The target is a DUF6970 domain-containing protein from Bacteroidota: MKPWSFITVLSLLVVISCKKEDGLPKDIPDCLRQTIETAKQNEYGIEEVVEYEYQGQIVYAHTPSSKIADAATPIYDVTCNYVCSVGGFGGPMISQCNGENFFDKAIKKRVIWTR

The starting binder is a nanobody, numbered sequentially along its chain: QVQLQESGGGLVQPGGSLRLSCIASGRTSSINIMGWFRQVPGKERTFVSGIWWSDGTTYYVNSVKGRFTISRDRAKNTVYLQMNSLKPEDTAVYYCAARLIPEIRNYWGQGTQVTVSS

The predicted pose of the binder on its target:
């Protein structure tokens, strides 16, 4: 008779948020990383990048500086192609994206970067 | 890289009408939205109305709904504001605005004065 010792290894799945030297998540598109690095050189531009899920895909909202009057928030996909613009130009009531309100349909995932 | 020129302002009595026009020139192929803002001396410029260039969806500030109508003619790169039932509180400099894809800033015209007075 062989005694079987079950060593129960409790695998603690620790989700480690790994970041590169630039303080950004390592799992963002390279084109977005470059966009953020450029934005850091200009205080009068993008102040925040937020990840959303929208219509079955991941998108990135580029929140403009509050110093820019009536500015839009452009939305880009994971290849950094333009999707739509929301807000600005009359405030939050102009949130059209593909004929529907973006913030009603999009799910905020995380803040990628804030100035 | 887009230039905006307003016209159609003037003096009108309460209850009267004016039609503003704004012609866009330059790199007009990327126009996303055009519209109108207004400014009273000593106050910030405020939104009046906007129109999405591709599908013509319109937006209005509540104080002008039912009195003002925005429209566009894409062939002429022109946006219009029909202002009916004008009130003294509509007195302002009216500015045309445009935003291009994918820019975050607006382009502005130089403004046209609208004065509603007896």
């Amino acid at each position: 008779m062989k005694p079987w010792s079950f060593i129960t290894v409790l695998s603690l799945l620790v989700v480690i948020s790994c970041k590169k030297e630039d303080g950004l998540p390592k799992d963002i598109p390279d084109c977005l990383r470059q966009t953020i690095e450029t934005a850091k050189q200009n205080e009068y531009g993008i102040e925040e990048v937020v990840e959303y899920e929208y219509q079955g895909q991941i998108v990135y909202a580029h929140t403009p500086s509050s110093k820019i009057a009536d500015a839009a928030t452009p939305i880009y996909d994971v290849t950094c192609n333009y999707v739509c613009s929301v807000g600005g130009f009359g405030g939050p009531m102009i949130s059209q994206c593909n004929g529907e309100n973006f913030f009603d349909k999009a799910i905020k995932k995380r803040v990628i970067w804030t100035r | 890289q887009v230039q905006l020129q307003e016209s159609g302002g003037g003096l009108v009595q309460p209850g009267g009408s004016l039609r503003l026009s704004c012609i866009a020139s330059g790199r007009t192929s990327s126009i996303n939205i055009m519209g109108w803002f207004r400014q009273v001396p000593g106050k910030e410029r405020t939104f009046v109305s906007g129109i999405w260039w591709s599908d013509g969806t319109t937006y209005y500030v509540n104080s002008v709904k039912g009195r003002f109508t925005i429209s566009r003619d894409r062939a002429k790169n022109t946006v219009y504001l029909q202002m009916n039932s004008l009130k003294p509180e509509d007195t302002a400099v009216y500015y045309c605005a445009a935003r291009l894809i994918p820019e975050i800033r607006n382009y502005w015209g130089q403004g046209t004065q609208v004065t509603v007075s007896s």

Its CDR3 loop lies across the target's Y44, G45, I68, P74, Y76 and Y82, hydrogen bonding to the backbone at Y44, D70 and A72. Binder residues I33, F37, F47, A97, R99 and N106 gather around the target's F89, while the binder's W52 and Y59 meet the target's I94 and Q96. Structures and outcomes alike are computed, so every effect described here is a prediction rather than a measurement.

## Step 1: position 52

Should W52R bind worse than the starting design? Yes, binding is predicted to weaken. The binder's W52, in CDR2, rests against the target's I94 and Q96. Arginine replaces that broad ring with a flexible, charged chain, perhaps a poorer partner for I94, but the variant has no reliable pose to confirm this.

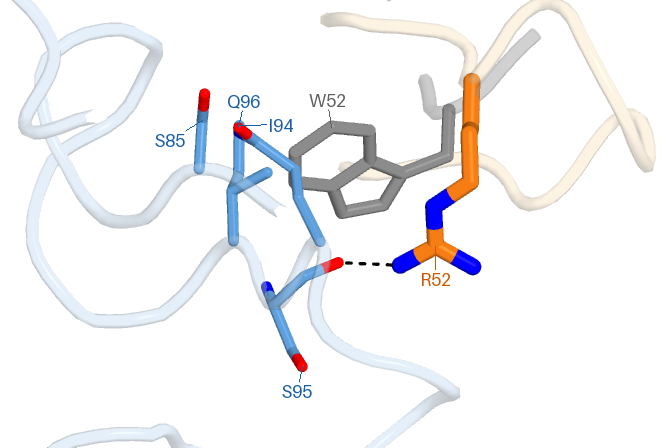
W52R, with the old side chain gray, the new one orange and the target's S85, I94, S95 and Q96 blue. These views use one predicted model apiece and draw its polar contacts as dashes; the description keeps to bonds found in a majority of the models.

## Step 2: position 104

Is I104M worth making? Probably not; predicted binding falls. In CDR3, I104 touches the target's G45 and P74 and pairs backbone to backbone with A72. Methionine is also hydrophobic, though longer and unbranched. Its placement is uncertain, so contacts cannot explain the loss.

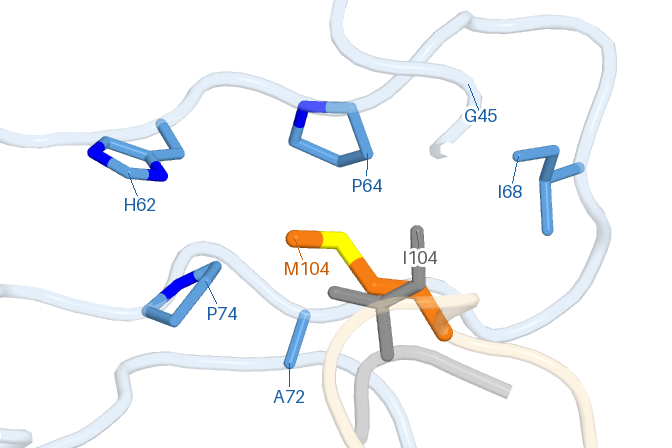
I104M near the target's G45, A72 and P74.

## Step 3: positions 59, 101 and 102

Keep or toss Y59L+I101F+P102I? Toss; predicted binding drops sharply. Leucine cannot make Y59's hydrogen bond to the target's Q96, and the CDR3 swaps enlarge the side chains facing the target's Y76 and Y82. No dependable pose emerges, and no single swap can be blamed.

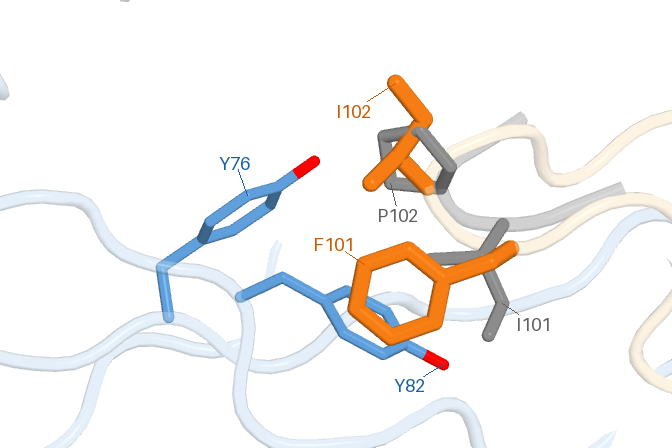
I101F and P102I laid onto the earlier pose, beside the target's Y76 and Y82.

## Step 4: position 105

Does R105M deserve priority? No, modelled binding declines. R105, in CDR3, touches the target's Y44 and I68 and hydrogen bonds to the Y44 backbone. Methionine retains only I68, so it seems to give up Y44 without gaining anything in return.

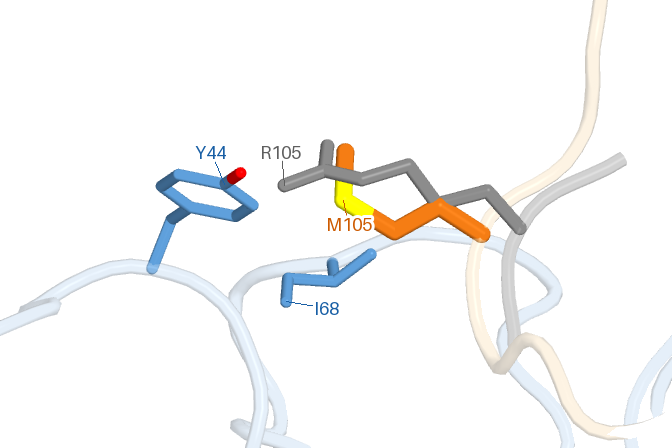
R105M beside the target's Y44 and I68.

## Step 5: position 101

Should I101L bind worse than the best design so far, still the starting one? Yes, it is expected to. The binder's I101 leans on the target's Y82. Leucine has the same size but branches farther from the backbone, so shape may matter, although the pose is too uncertain to tell.

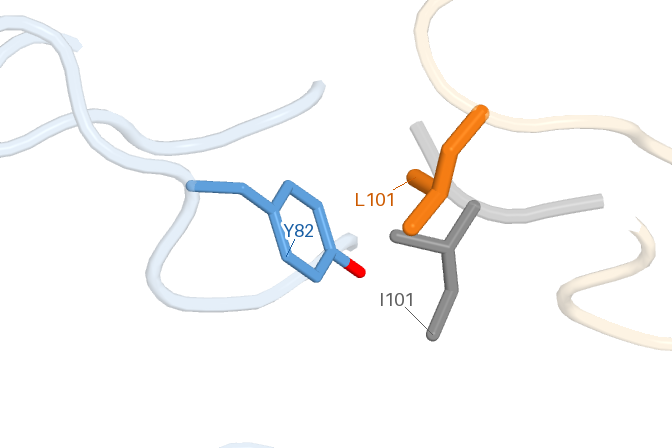
I101L beside the target's Y82.

## Step 6: positions 55, 103 and 104

Is D55S+E103Y+I104M worthwhile? Probably not; a large loss is predicted. The binder's D55 and E103 only graze the target's Q96 and A72, respectively. The variant removes their negative charges and repeats the methionine swap, but without a trustworthy pose these effects cannot be separated.

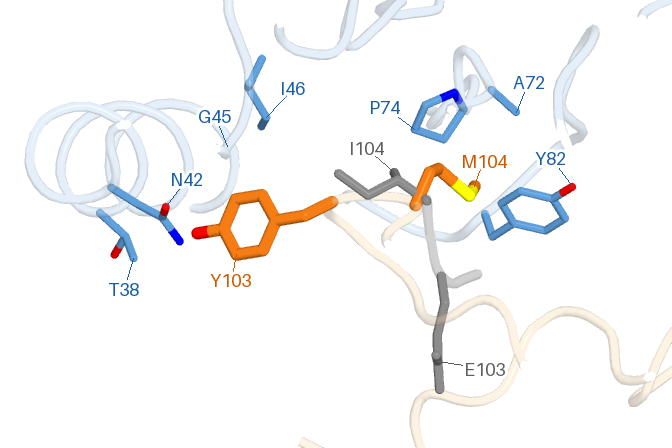
E103Y and I104M near the target's G45, A72, P74 and Y82.

## Step 7: position 99

Does R99T stay or go? It goes; computed binding is much weaker. R99, in CDR3, lies against the target's A72 and F89. Short, branched threonine probably lacks the reach to replace it, though the model cannot settle on a pose.

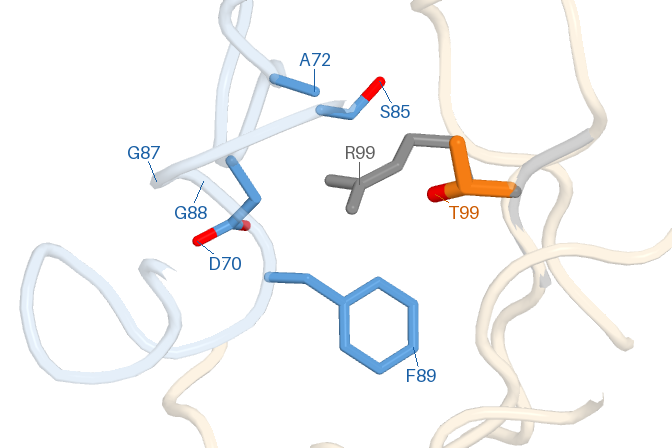
R99T laid onto the earlier pose, near the target's A72, G87 and F89.

## Step 8: positions 55, 59 and 97

Should D55G+Y59W+A97L be prioritized? No, predicted binding falls steeply. Besides trimming the peripheral D55, this enlarges the binder's Y59, beside the target's I94 and Q96, and its A97, against the target's F89. Crowding is plausible, but there is no firm pose and the swaps are not tested separately.

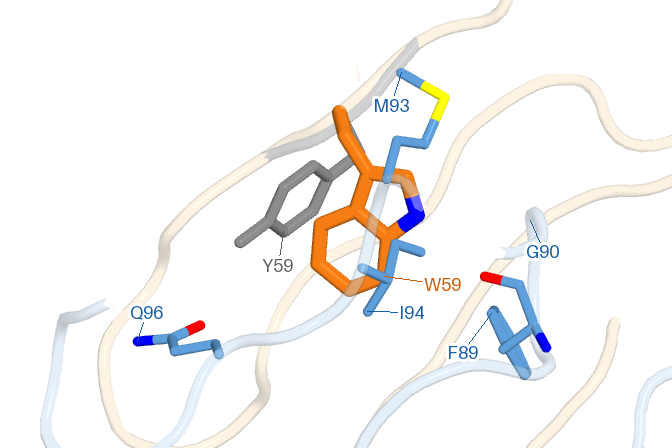
Y59W laid onto the earlier pose, near the target's M93, I94 and Q96.

## Step 9: position 102

Should P102G bind worse than the best design so far? No, it is predicted to bind better, and it is carried forward. The binder's P102 sits against the target's Y76 and Y82, whereas G102 hydrogen bonds to Y76 through its backbone. Glycine frees the backbone from proline's ring and supplies an amide hydrogen, which may let CDR3 form a bond worth more than the lost packing.

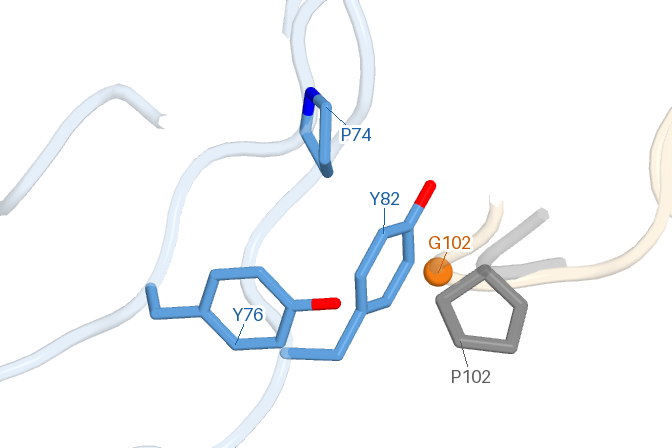
P102G beside the target's P74, Y76 and Y82.

## Step 10: positions 99, 104 and 106

Is R99N+I104F+N106M worth pursuing? Probably not; far weaker binding is expected. These CDR3 swaps shorten the residue on the target's A72, put a ring where isoleucine meets the target's P64 and P74, and remove N106's polar amide near the target's D70. The variant cannot be placed reliably, leaving the cause open.

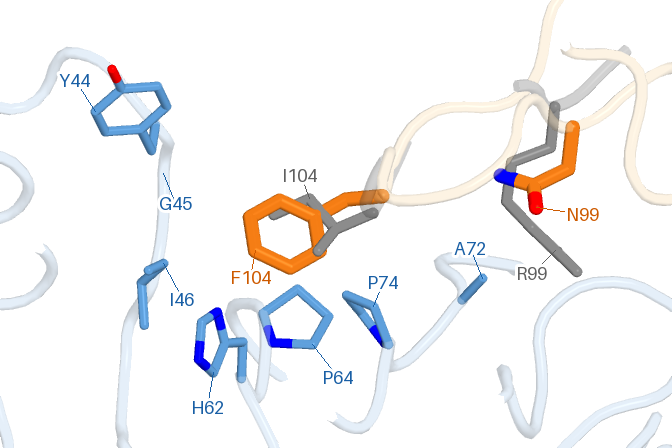
R99N and I104F near the target's P64, A72 and P74.

## Step 11: position 106

Keep or toss N106H? Toss; modelled binding worsens. The binder's N106 hydrogen bonds to the target's D70 backbone and touches F89. Histidine preserves both, adds a bond to the F89 backbone and presses against D70 and G88. These richer contacts do not explain the decline.

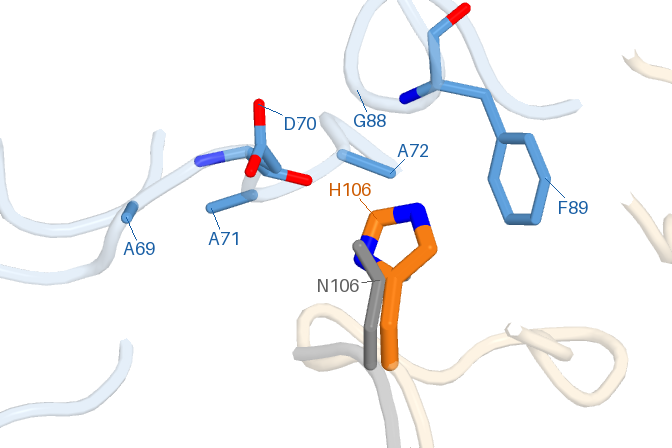
N106H among the target's D70, G88 and F89.

## Step 12: position 33

Should I33Y be high on the list to make? No, predicted binding is much poorer. I33, in CDR1, is among the residues surrounding the target's F89. Tyrosine may be too bulky for that shared space, though no credible pose is available to check.

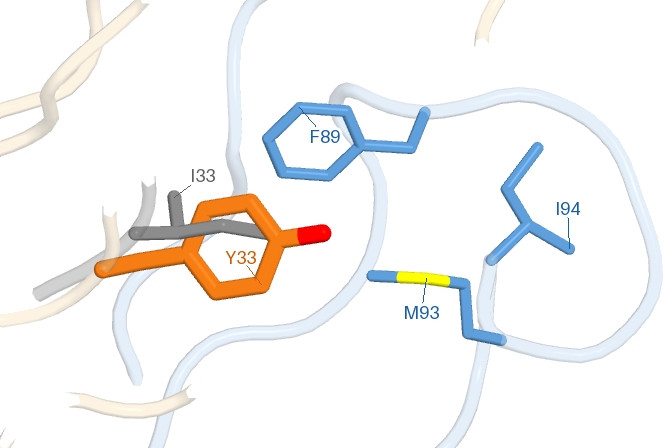
I33Y near the target's F89, M93 and I94.

## Step 13: position 59

Should Y59G bind worse than the best design so far? No, a gain is predicted, and it joins P102G. Tyrosine rests on the target's I94, while glycine only brushes P92 and M93. Elsewhere, the binder's I33 and W52 gain contact with the target's M93, and its R99 bonds to the target's G87 backbone. Removing the ring apparently lets this target loop settle differently against the binder.

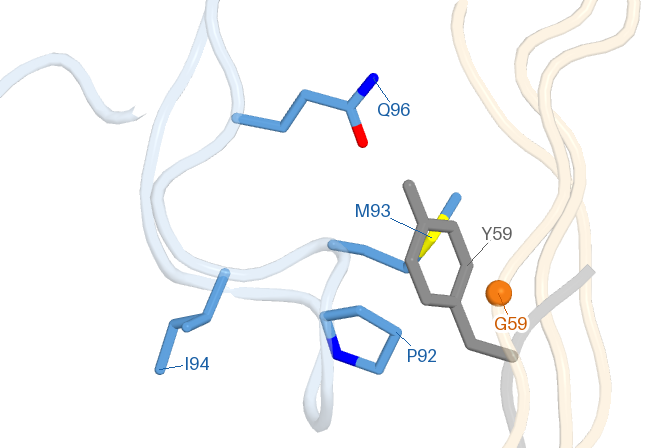
Y59G near the target's P92, M93, I94 and Q96.

## Step 14: position 59

Is G59K worth it? Probably not; computed binding drops heavily. Lysine reaches the target's M93 and the binder's F37 gains the target's G90, but the binder's I33 loses M93. A long, charged chain may disturb the fit that glycine allows.

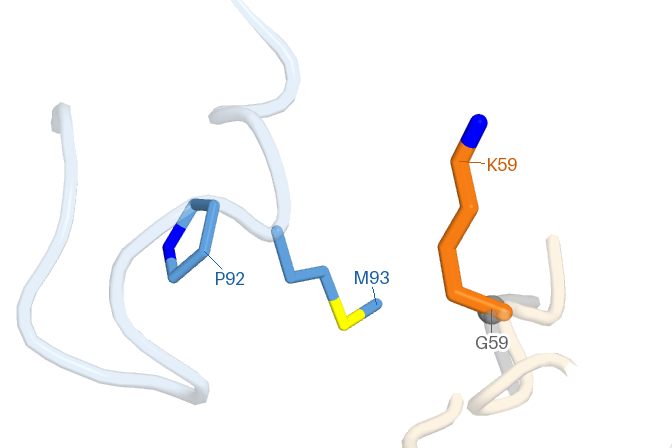
G59K beside the target's P92 and M93.

## Step 15: positions 51, 59 and 102

Does I51W+G59A+G102L stay or go? It goes; the predicted loss is large. The binder's I51 and G59 lightly touch the target's M93, and G102 bonds to the target's Y76. Every swap adds bulk, which could crowd either site, but the unresolved pose singles out none.

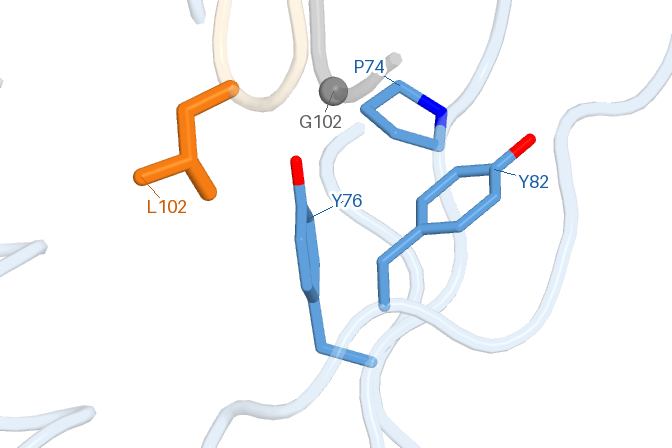
G102L near the target's P74, Y76 and Y82.

## Step 16: positions 52, 104 and 105

Does W52T+I104M+R105F deserve priority? Yes, predicted binding rises, and all three swaps are carried forward.

T52 touches the target's I94, giving up tryptophan's contact with M93 and hydrogen bond to Q96. The binder's R99 now bonds to Q96, and its I33 trades M93 for I94 and Q96. M104 keeps the backbone bond to the target's A72 and the contacts with I46, P64 and P74, exchanging A71 for G45 and H62. F105 loses arginine's bond to the target's Y44 but covers A71 as well as I68, a nonpolar surface suited to a ring.

The credit belongs to the combination. I104M alone lowers predicted binding in the starting design, so any benefit from it probably depends on its surroundings.

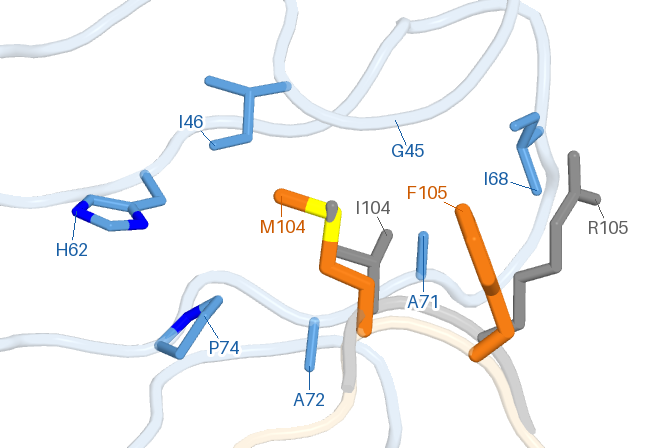
I104M and R105F among the target's G45, I46, H62, I68, A71, A72 and P74.

## Step 17: position 59

Should G59E bind worse than the best design so far? Yes, it is predicted to. Glutamate presses on the target's M93 and I94, which glycine only skims. Meanwhile the binder's F47 loses M93, and its I33 and R99 lose the target's Q96. Since lysine also fares poorly, bulk seems a likelier problem than the sign of the charge.

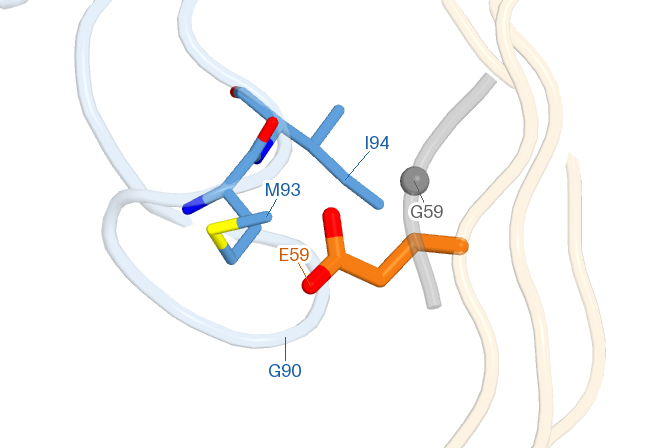
G59E near the target's G90, M93 and I94.

## Step 18: position 50

Is G50L worth making? Probably not; expected binding falls sharply. The binder's G50, in CDR2, just reaches the target's F89 and I94. Leucine contacts F89 and the binder's N32 gains a bond to the target's Q96, but the binder's F47 loses F89 and its I33 loses I94. The added side chain appears to displace useful packing.

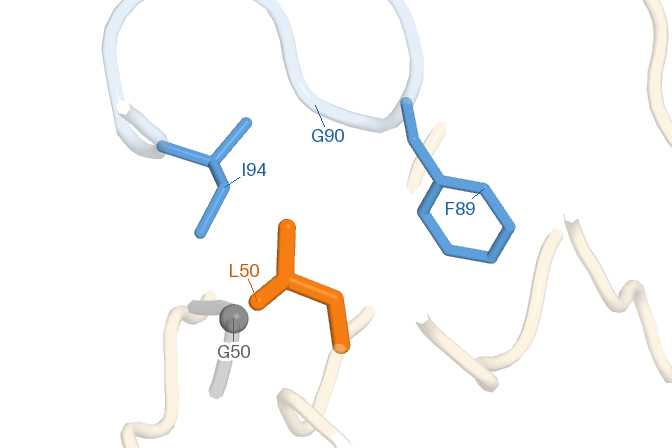
G50L near the target's F89, G90 and I94.

## What the target wants

The best design overall carries W52T+Y59G+P102G+I104M+R105F, has a confidently modelled interface and is predicted to bind far better than the start: QVQLQESGGGLVQPGGSLRLSCIASGRTSSINIMGWFRQVPGKERTFVSGITWSDGTTGYVNSVKGRFTISRDRAKNTVYLQMNSLKPEDTAVYYCAARLIGEMFNYWGQGTQVTVSS

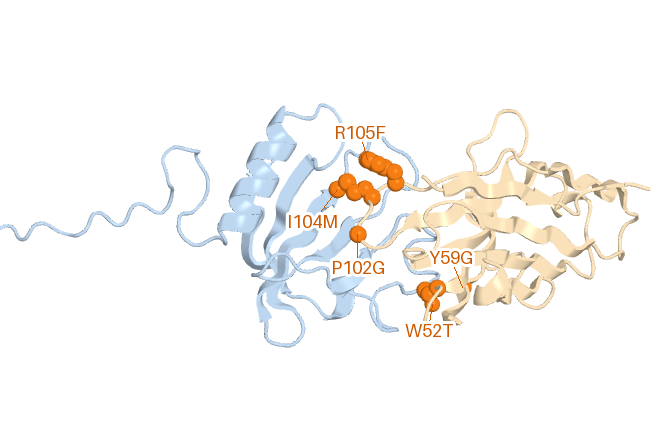
The final complex, with the target pale blue, the binder pale orange and the changed side chains as orange spheres.

The predictions favor a hydrophobic cradle for the target's F89, M93 and I94, built from the binder's I33, F37, F47, V61 and A97. They also favor leaving room beside it, with glycine at binder positions 50 and 59.

In CDR3, they favor a long polar R99 reaching the target's G87 and Q96, branched I101 on the target's Y82, and compact N106 bonding to the target's D70 and G88 backbone. Glycine at binder position 102 and the backbone at 104 supply hydrogen bonds to the target's Y76 and A72. Hydrophobic M104 and F105 cover the target's patch around I46, P64, I68 and P74, but are supported only together with the small T52.

The predictions argue against tyrosine at binder position 33, leucine at 50 or 101, arginine at 52, long charged chains at 59, threonine at 99, methionine at 105 and histidine at 106. Extra contact at one position is a poor guide here, especially when neighboring residues lose theirs.